# A minibinder against a bacterial Rieske protein

The binder covers a surface of a bacterial Rieske (2Fe-2S) protein made up of β-strands, neighbouring loops and short helical turns. Arginines and lysines lie there among hydrophobic side chains.

Target sequence: MPPDSAAEWLEACPTADLPPGARRLVKVKSIEIALFNLNGTVYAINNRCPHRRGPLIRGFVDDRGGIKCPMHGWRFALRDGTSPRPARATVYPVKAENGSLYLRFSPPEQDTERGRE

The minibinder has 66 residues, with two helices and two strands.

Starting sequence: GRYIEKPPYFSIREFLRFQYEYYYGPEAPPIFSEEERKEALKRAKEYIEYYKKNPNQSYYVIVINQ

Every structure and every effect on binding described here comes from computation, not measurement. Each variant carries mutations in the binder and is judged against its parent, the best design so far, which we call the incumbent.

## The first strand and the second helix

The first variant combines E5N, in the binder's first strand, with Y50I, in its second helix. The starting design has no reliable placement on the target, so neither original residue can be assigned a partner. The pair is predicted to be harmful. The variant is no easier to place, leaving no contacts to explain the result.

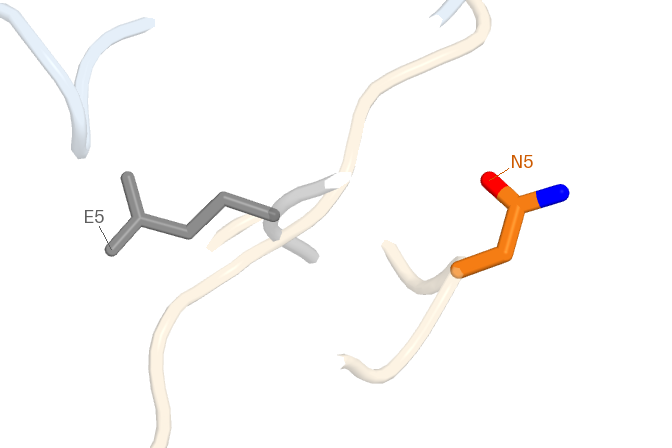
The E5N site, with the old side chain gray and the new one orange; target residues, blue in these close-ups, are too distant to appear here. In every panel, a dashed line is a polar contact in that particular model; the text goes by what most predictions agree on, which may be fewer bonds.

R43M replaces an arginine in the second helix, whose partners are likewise unknown. It is predicted to be beneficial and becomes the incumbent. The binder now has a defined position, with its Met43 against the target's Phe60, Pro70, His72 and Gly73. A flexible, uncharged side chain probably suits this patch of rings better than a guanidinium group that needs solvating.

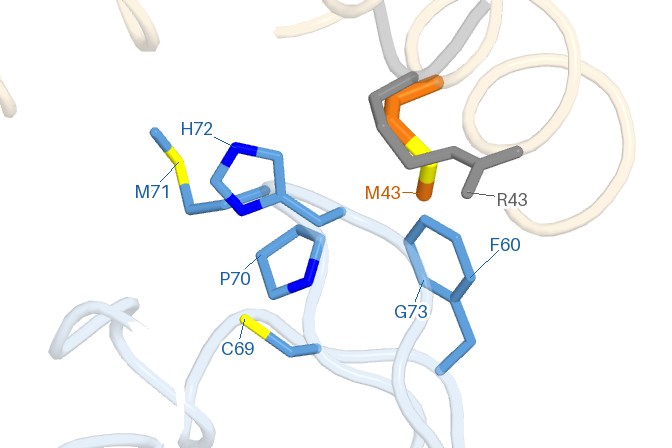
R43M beside target Phe60 and the stretch from Cys69 to Gly73.

## Around the target's Arg58 and Met71

F15L, in the first helix, comes with Y59R, in the second strand. Binder Phe15 only grazes target Pro70, whereas binder Tyr59 lies against the target's Arg23, Leu25, Ile57 and Arg58 and hydrogen-bonds to the last. This combination is predicted to be strongly deleterious, and the binder can no longer be placed reliably. An arginine between two target arginines is the likelier culprit, though the mutations are not separated.

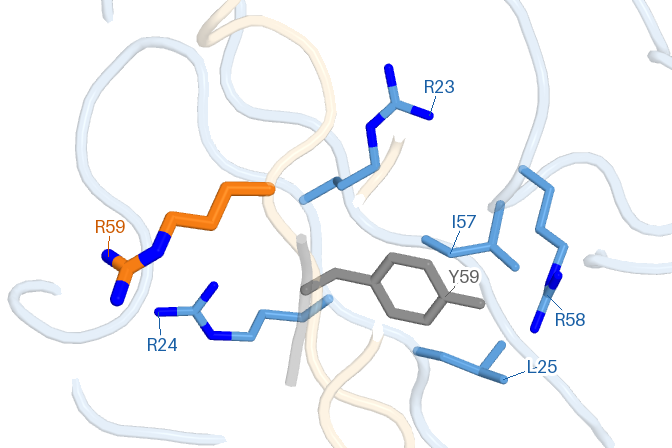
Y59R among target Arg23, Leu25, Ile57 and Arg58.

P8L changes a loop proline that brushes target Arg58, while E39S shortens a second-helix glutamate resting on target His72. Together they are predicted to be very harmful. No dependable binding mode remains, which could reflect a looser loop, the lost histidine contact, or both.

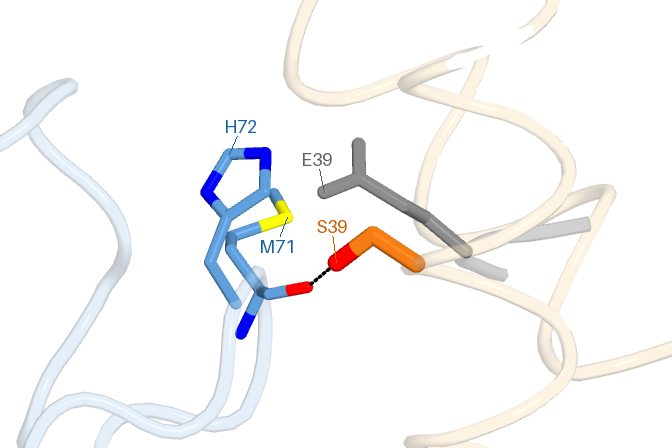
E39S near target Met71 and His72.

Q19I puts a β-branched side chain in the first helix, where the binder's glutamine touches target Met71. The change is predicted to be deleterious. Isoleucine keeps that contact, and binder Glu46 even gains one with target Phe60, so the contacts do not account for the setback.

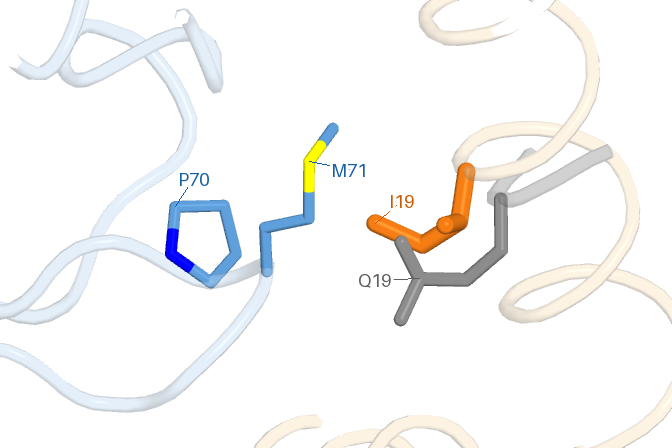
Q19I next to target Pro70 and Met71.

P29K alters a loop proline with no lasting contact to the target, and it is predicted to be neutral. The lysine finds no partner either. Elsewhere, binder Tyr23 meets target Arg52 while binder Phe18 leaves target Met71, perhaps an even trade. The incumbent stays.

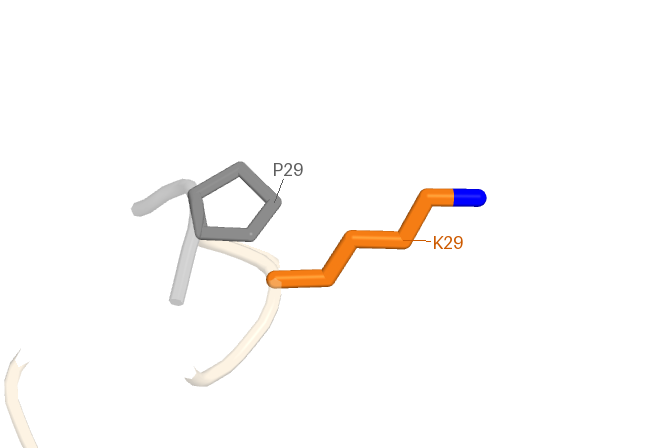
P29K, with no target residue near enough to draw.

Q19L offers target Met71 a leucine in place of the glutamine that touches it. This is predicted to be harmful. The methionine contact persists and binder Glu46 again reaches target Phe60, but binder Tyr22 loses its packing against target Arg53 and its hydrogen bonds to the backbone of that residue and Gly54. With both aliphatic replacements falling short, hydrophobicity alone seems insufficient here.

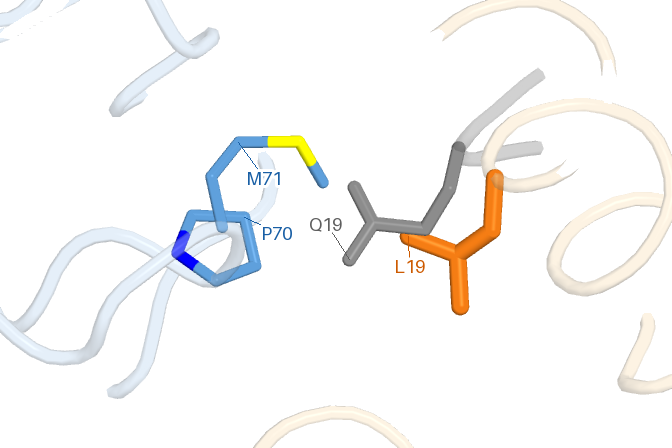
Q19L next to target Pro70 and Met71.

## The binder's loops and first helix

Q57N removes one methylene from a loop glutamine that hydrogen-bonds to target Arg23. The shortening is predicted to be deleterious, and the binder's placement becomes uncertain. Asparagine has the same amide but may lack the reach.

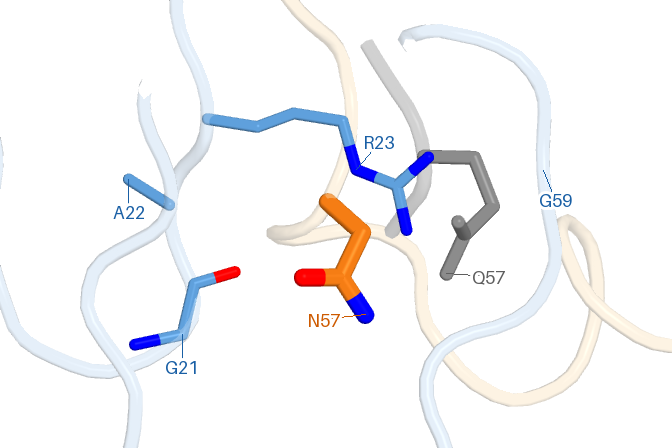
Q57N with target Gly21, Ala22, Arg23 and Gly59.

The next variant combines Y9I, Q19Y and P29K. In the incumbent, loop residue Tyr9 skims target Arg58, Gln19 touches target Met71, and Pro29 has no regular partner. The trio is predicted to be helpful, and all three join R43M in the incumbent. Binder Ile9 now packs against target Arg58, and binder Tyr19 both lies against target Met71 and hydrogen-bonds to its backbone.

The binder's N-terminal contacts also change. Its Arg2 and Glu5 give up salt bridges to target Asp17 and Arg58, which instead hydrogen-bond to binder Tyr3 and the backbone of binder Pro7, respectively. Binder Tyr22 loses its bond to target Gly54. Tyrosine at position 19 plausibly supplies a polar contact that isoleucine and leucine cannot, but no single mutation can claim the gain.

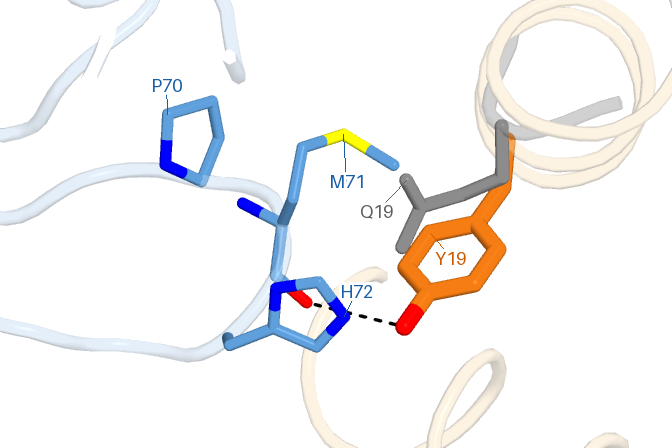
Q19Y alongside target Pro70, Met71 and His72.

G25P replaces a loop glycine that makes no persistent target contact. Proline is predicted to be beneficial and is carried forward. It has no steady partner either, and binder Tyr47 stops packing against target Arg58, so the contacts offer no explanation. Proline restricts the backbone and may hold the loop in a useful shape.

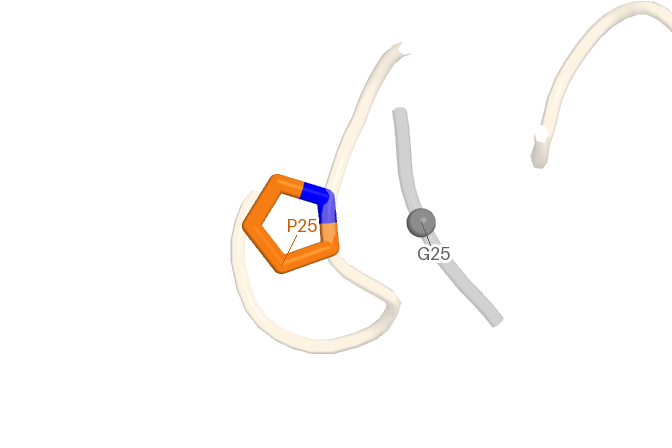
The G25P site in a binder loop.

## The strand pairing

I62P falls in the binder's second strand. Its Ile62 packs against target Cys13, Arg24 and Val26 and makes main-chain hydrogen bonds with target Leu25 and Lys27. The mutation is predicted to be severely deleterious. The binder shifts, the proline holds no contact, and binder Tyr23, Val61 and Ile64 lose target His72, Lys27 and Leu10, respectively. Proline lacks an amide hydrogen and fits poorly in a β-strand, so it probably breaks the pairing.

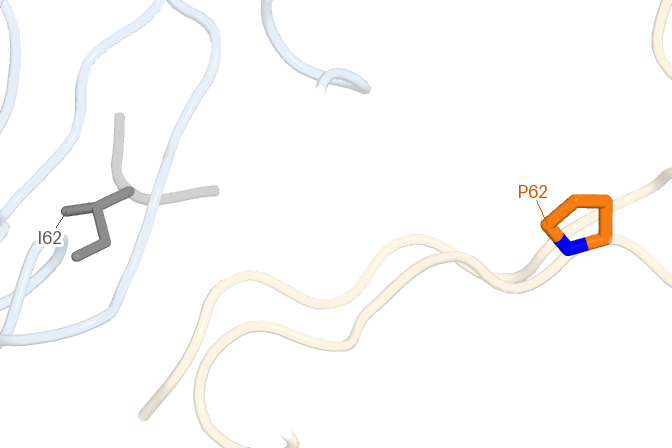
The I62P site in the binder's second strand.

## Tyrosines facing the target's loops

Y22R changes a first-helix tyrosine that hydrogen-bonds to the target's Arg48 and Arg53 backbone and covers its Gly54, Pro55 and Met71. Arginine is predicted to be very harmful here. It makes no stable contact, and binder Ile64 loses target Ala12, although binder Tyr47 picks up target Pro70. Losing the ring and bringing positive charge toward the target's arginines probably both contribute.

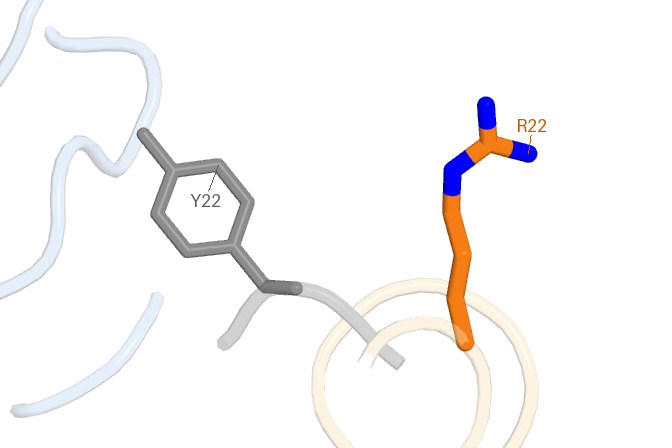
The Y22R site in the binder's first helix.

Y22V replaces the same tyrosine, this time with V61I and V63L in the second strand. Binder Val61 rests on target Leu25 and Lys27, and binder Val63 just reaches that lysine. The set is predicted to be strongly deleterious and leaves no trustworthy model of the complex. Both replacements of binder Tyr22 remove its ring and hydroxyl, a plausible shared cause, though the strand mutations may add to the damage.

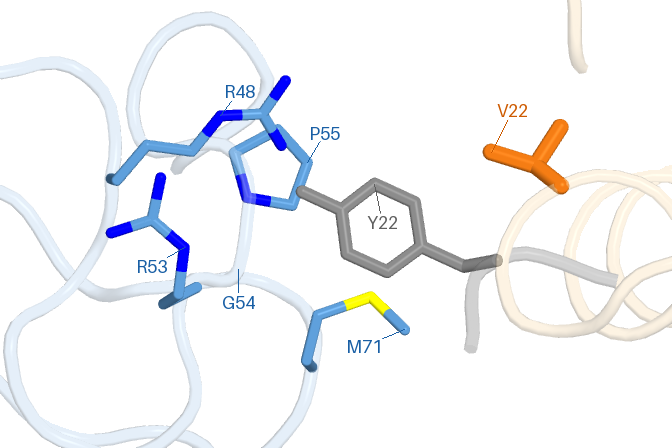
Y22V with target Arg48, Arg53, Gly54, Pro55 and Met71.

In the second helix, Y47V replaces a tyrosine that hydrogen-bonds to target Arg58 and leans on target Phe60. Valine is predicted to be highly harmful, and the binder's position is unresolved. A short aliphatic side chain cannot make that hydrogen bond and presumably falls short of the phenyl ring.

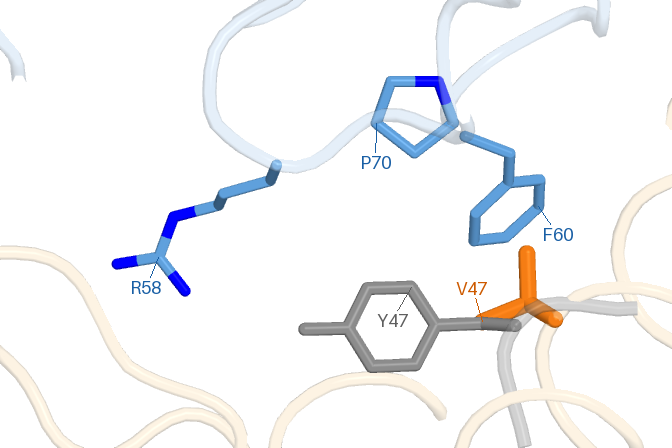
Y47V near target Arg58, Phe60 and Pro70.

Y23A trims a loop tyrosine that touches the target's Arg52, Met71 and His72 and hydrogen-bonds to that arginine's backbone. The effect is predicted to be strongly deleterious. Alanine keeps only a glancing contact with target Arg52. The binder's N-terminus reverts to its earlier salt bridges, and its Tyr19 gains a hydrogen bond to target His72, but these apparently cannot make up for the missing tyrosine.

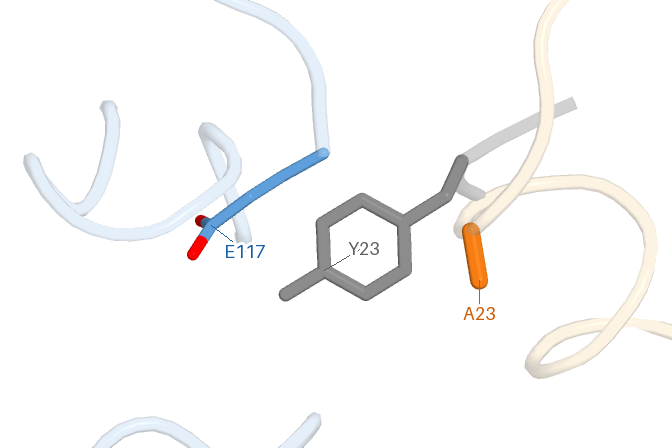
Y23A, with target Glu117 drawn.

## The helix faces and the second strand

E39K and E46N, in the second helix, accompany I62A. Binder Glu39 lightly touches target Met71 and His72, binder Glu46 contacts target Phe60 and forms a salt bridge with target Lys68, and binder Ile62 sits in the strand pairing. The three together are predicted to be very harmful, with no clear docking position. The lost salt bridge, the added positive charge and the smaller strand side chain are all reasonable suspects.

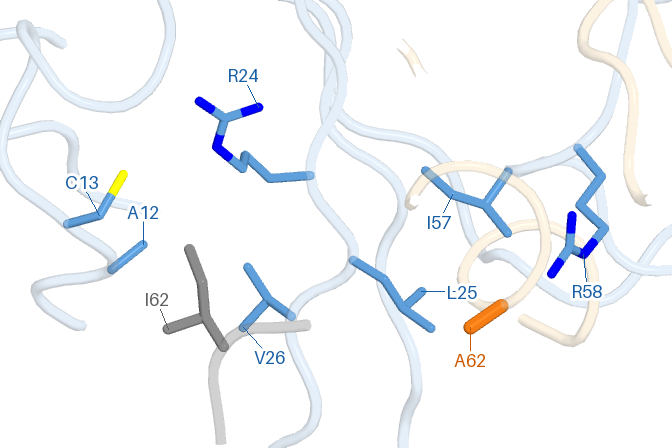
I62A with target residues including Cys13, Arg24, Leu25 and Val26.

F15N is paired with V63L. In the incumbent, Phe15 packs against target Pro70, and Val63 grazes target Lys27. This variant is predicted to be severely deleterious. It cannot be placed with confidence, so no contacts show which mutation is responsible.

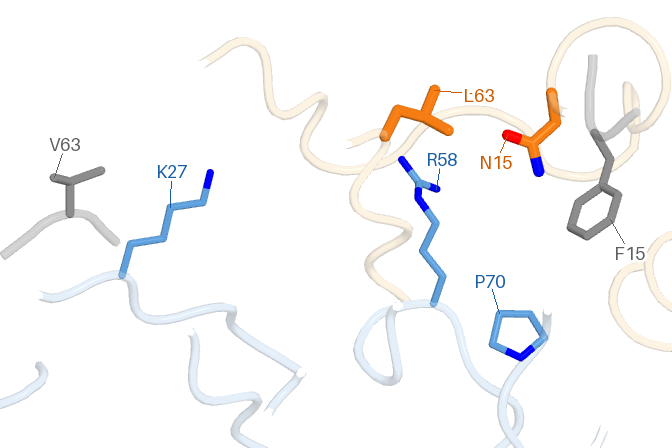
V63L and F15N with target Lys27, Arg58 and Pro70.

F15N is then paired with R37K, again removing the ring from target Pro70 while changing a second-helix arginine with no consistent partner. This pair is predicted to be beneficial, and both mutations are kept. Neither new residue holds a target contact. Instead, binder Tyr19 gains target Pro55, and binder Tyr23 packs against and hydrogen-bonds to target Arg48. Binder Phe18 leaves target Pro55 and Met71, and binder Pro7 loses its bond to target Arg58.

The gain may come from this resettling of the tyrosines, though neither mutation is isolated. Since asparagine is tolerated here, suspicion for the preceding result moves toward V63L.

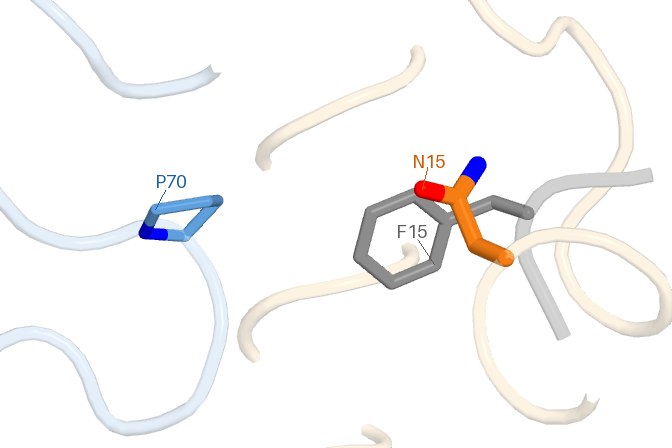
F15N beside target Pro70.

## The whole interface

That variant is the best overall and is predicted to be far better than the start. It carries Y9I, F15N, Q19Y, G25P, P29K, R37K and R43M, and its interface is modelled with confidence.

Final sequence: GRYIEKPPIFSIRENLRFYYEYYYPPEAKPIFSEEEKKEALKMAKEYIEYYKKNPNQSYYVIVINQ

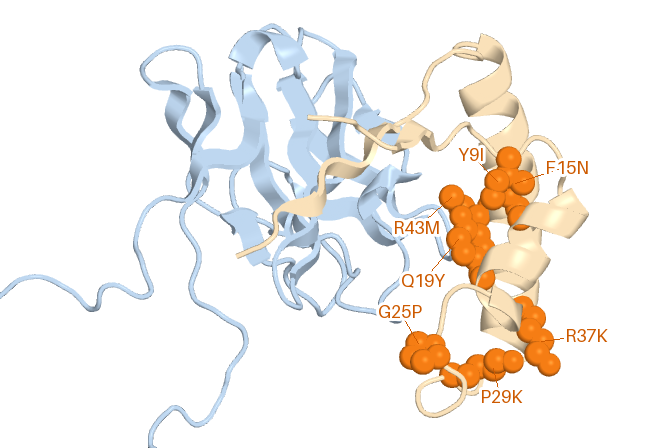
The final complex, with the target pale blue, the binder pale orange and the side chains that differ from the start as orange spheres.

The predictions favor a binder strand that pairs with the target's Leu25 and Lys27 through the backbones of binder Tyr60, Ile62 and Ile64, with the two isoleucines covering target Val26. Leading into that strand, they favor glutamine at binder position 57 and tyrosine at 59.

Around target Phe60, they favor an uncharged methionine at binder position 43 and a tyrosine at 47 that also reaches target Arg58. Binder Tyr50 and Tyr51 complete that patch, while binder Glu36 and Glu46 pair with target Arg52 and Lys68.

Over the target's loops, from Arg48 to Pro55 and at Met71, they favor tyrosines, which can both pack and hydrogen-bond. Binder positions 19, 23 and 24 carry these contacts in the final model. Binder Tyr22 is no longer among the main contacts, but both variants replacing it fare much worse, so it is worth keeping.

The predictions disfavor proline in the paired strand, although it helps at loop position 25. They also disfavor aliphatic residues at binder position 19, small side chains in place of the contacting tyrosines, arginines facing the target's own arginines and, less certainly, leucine at binder position 63.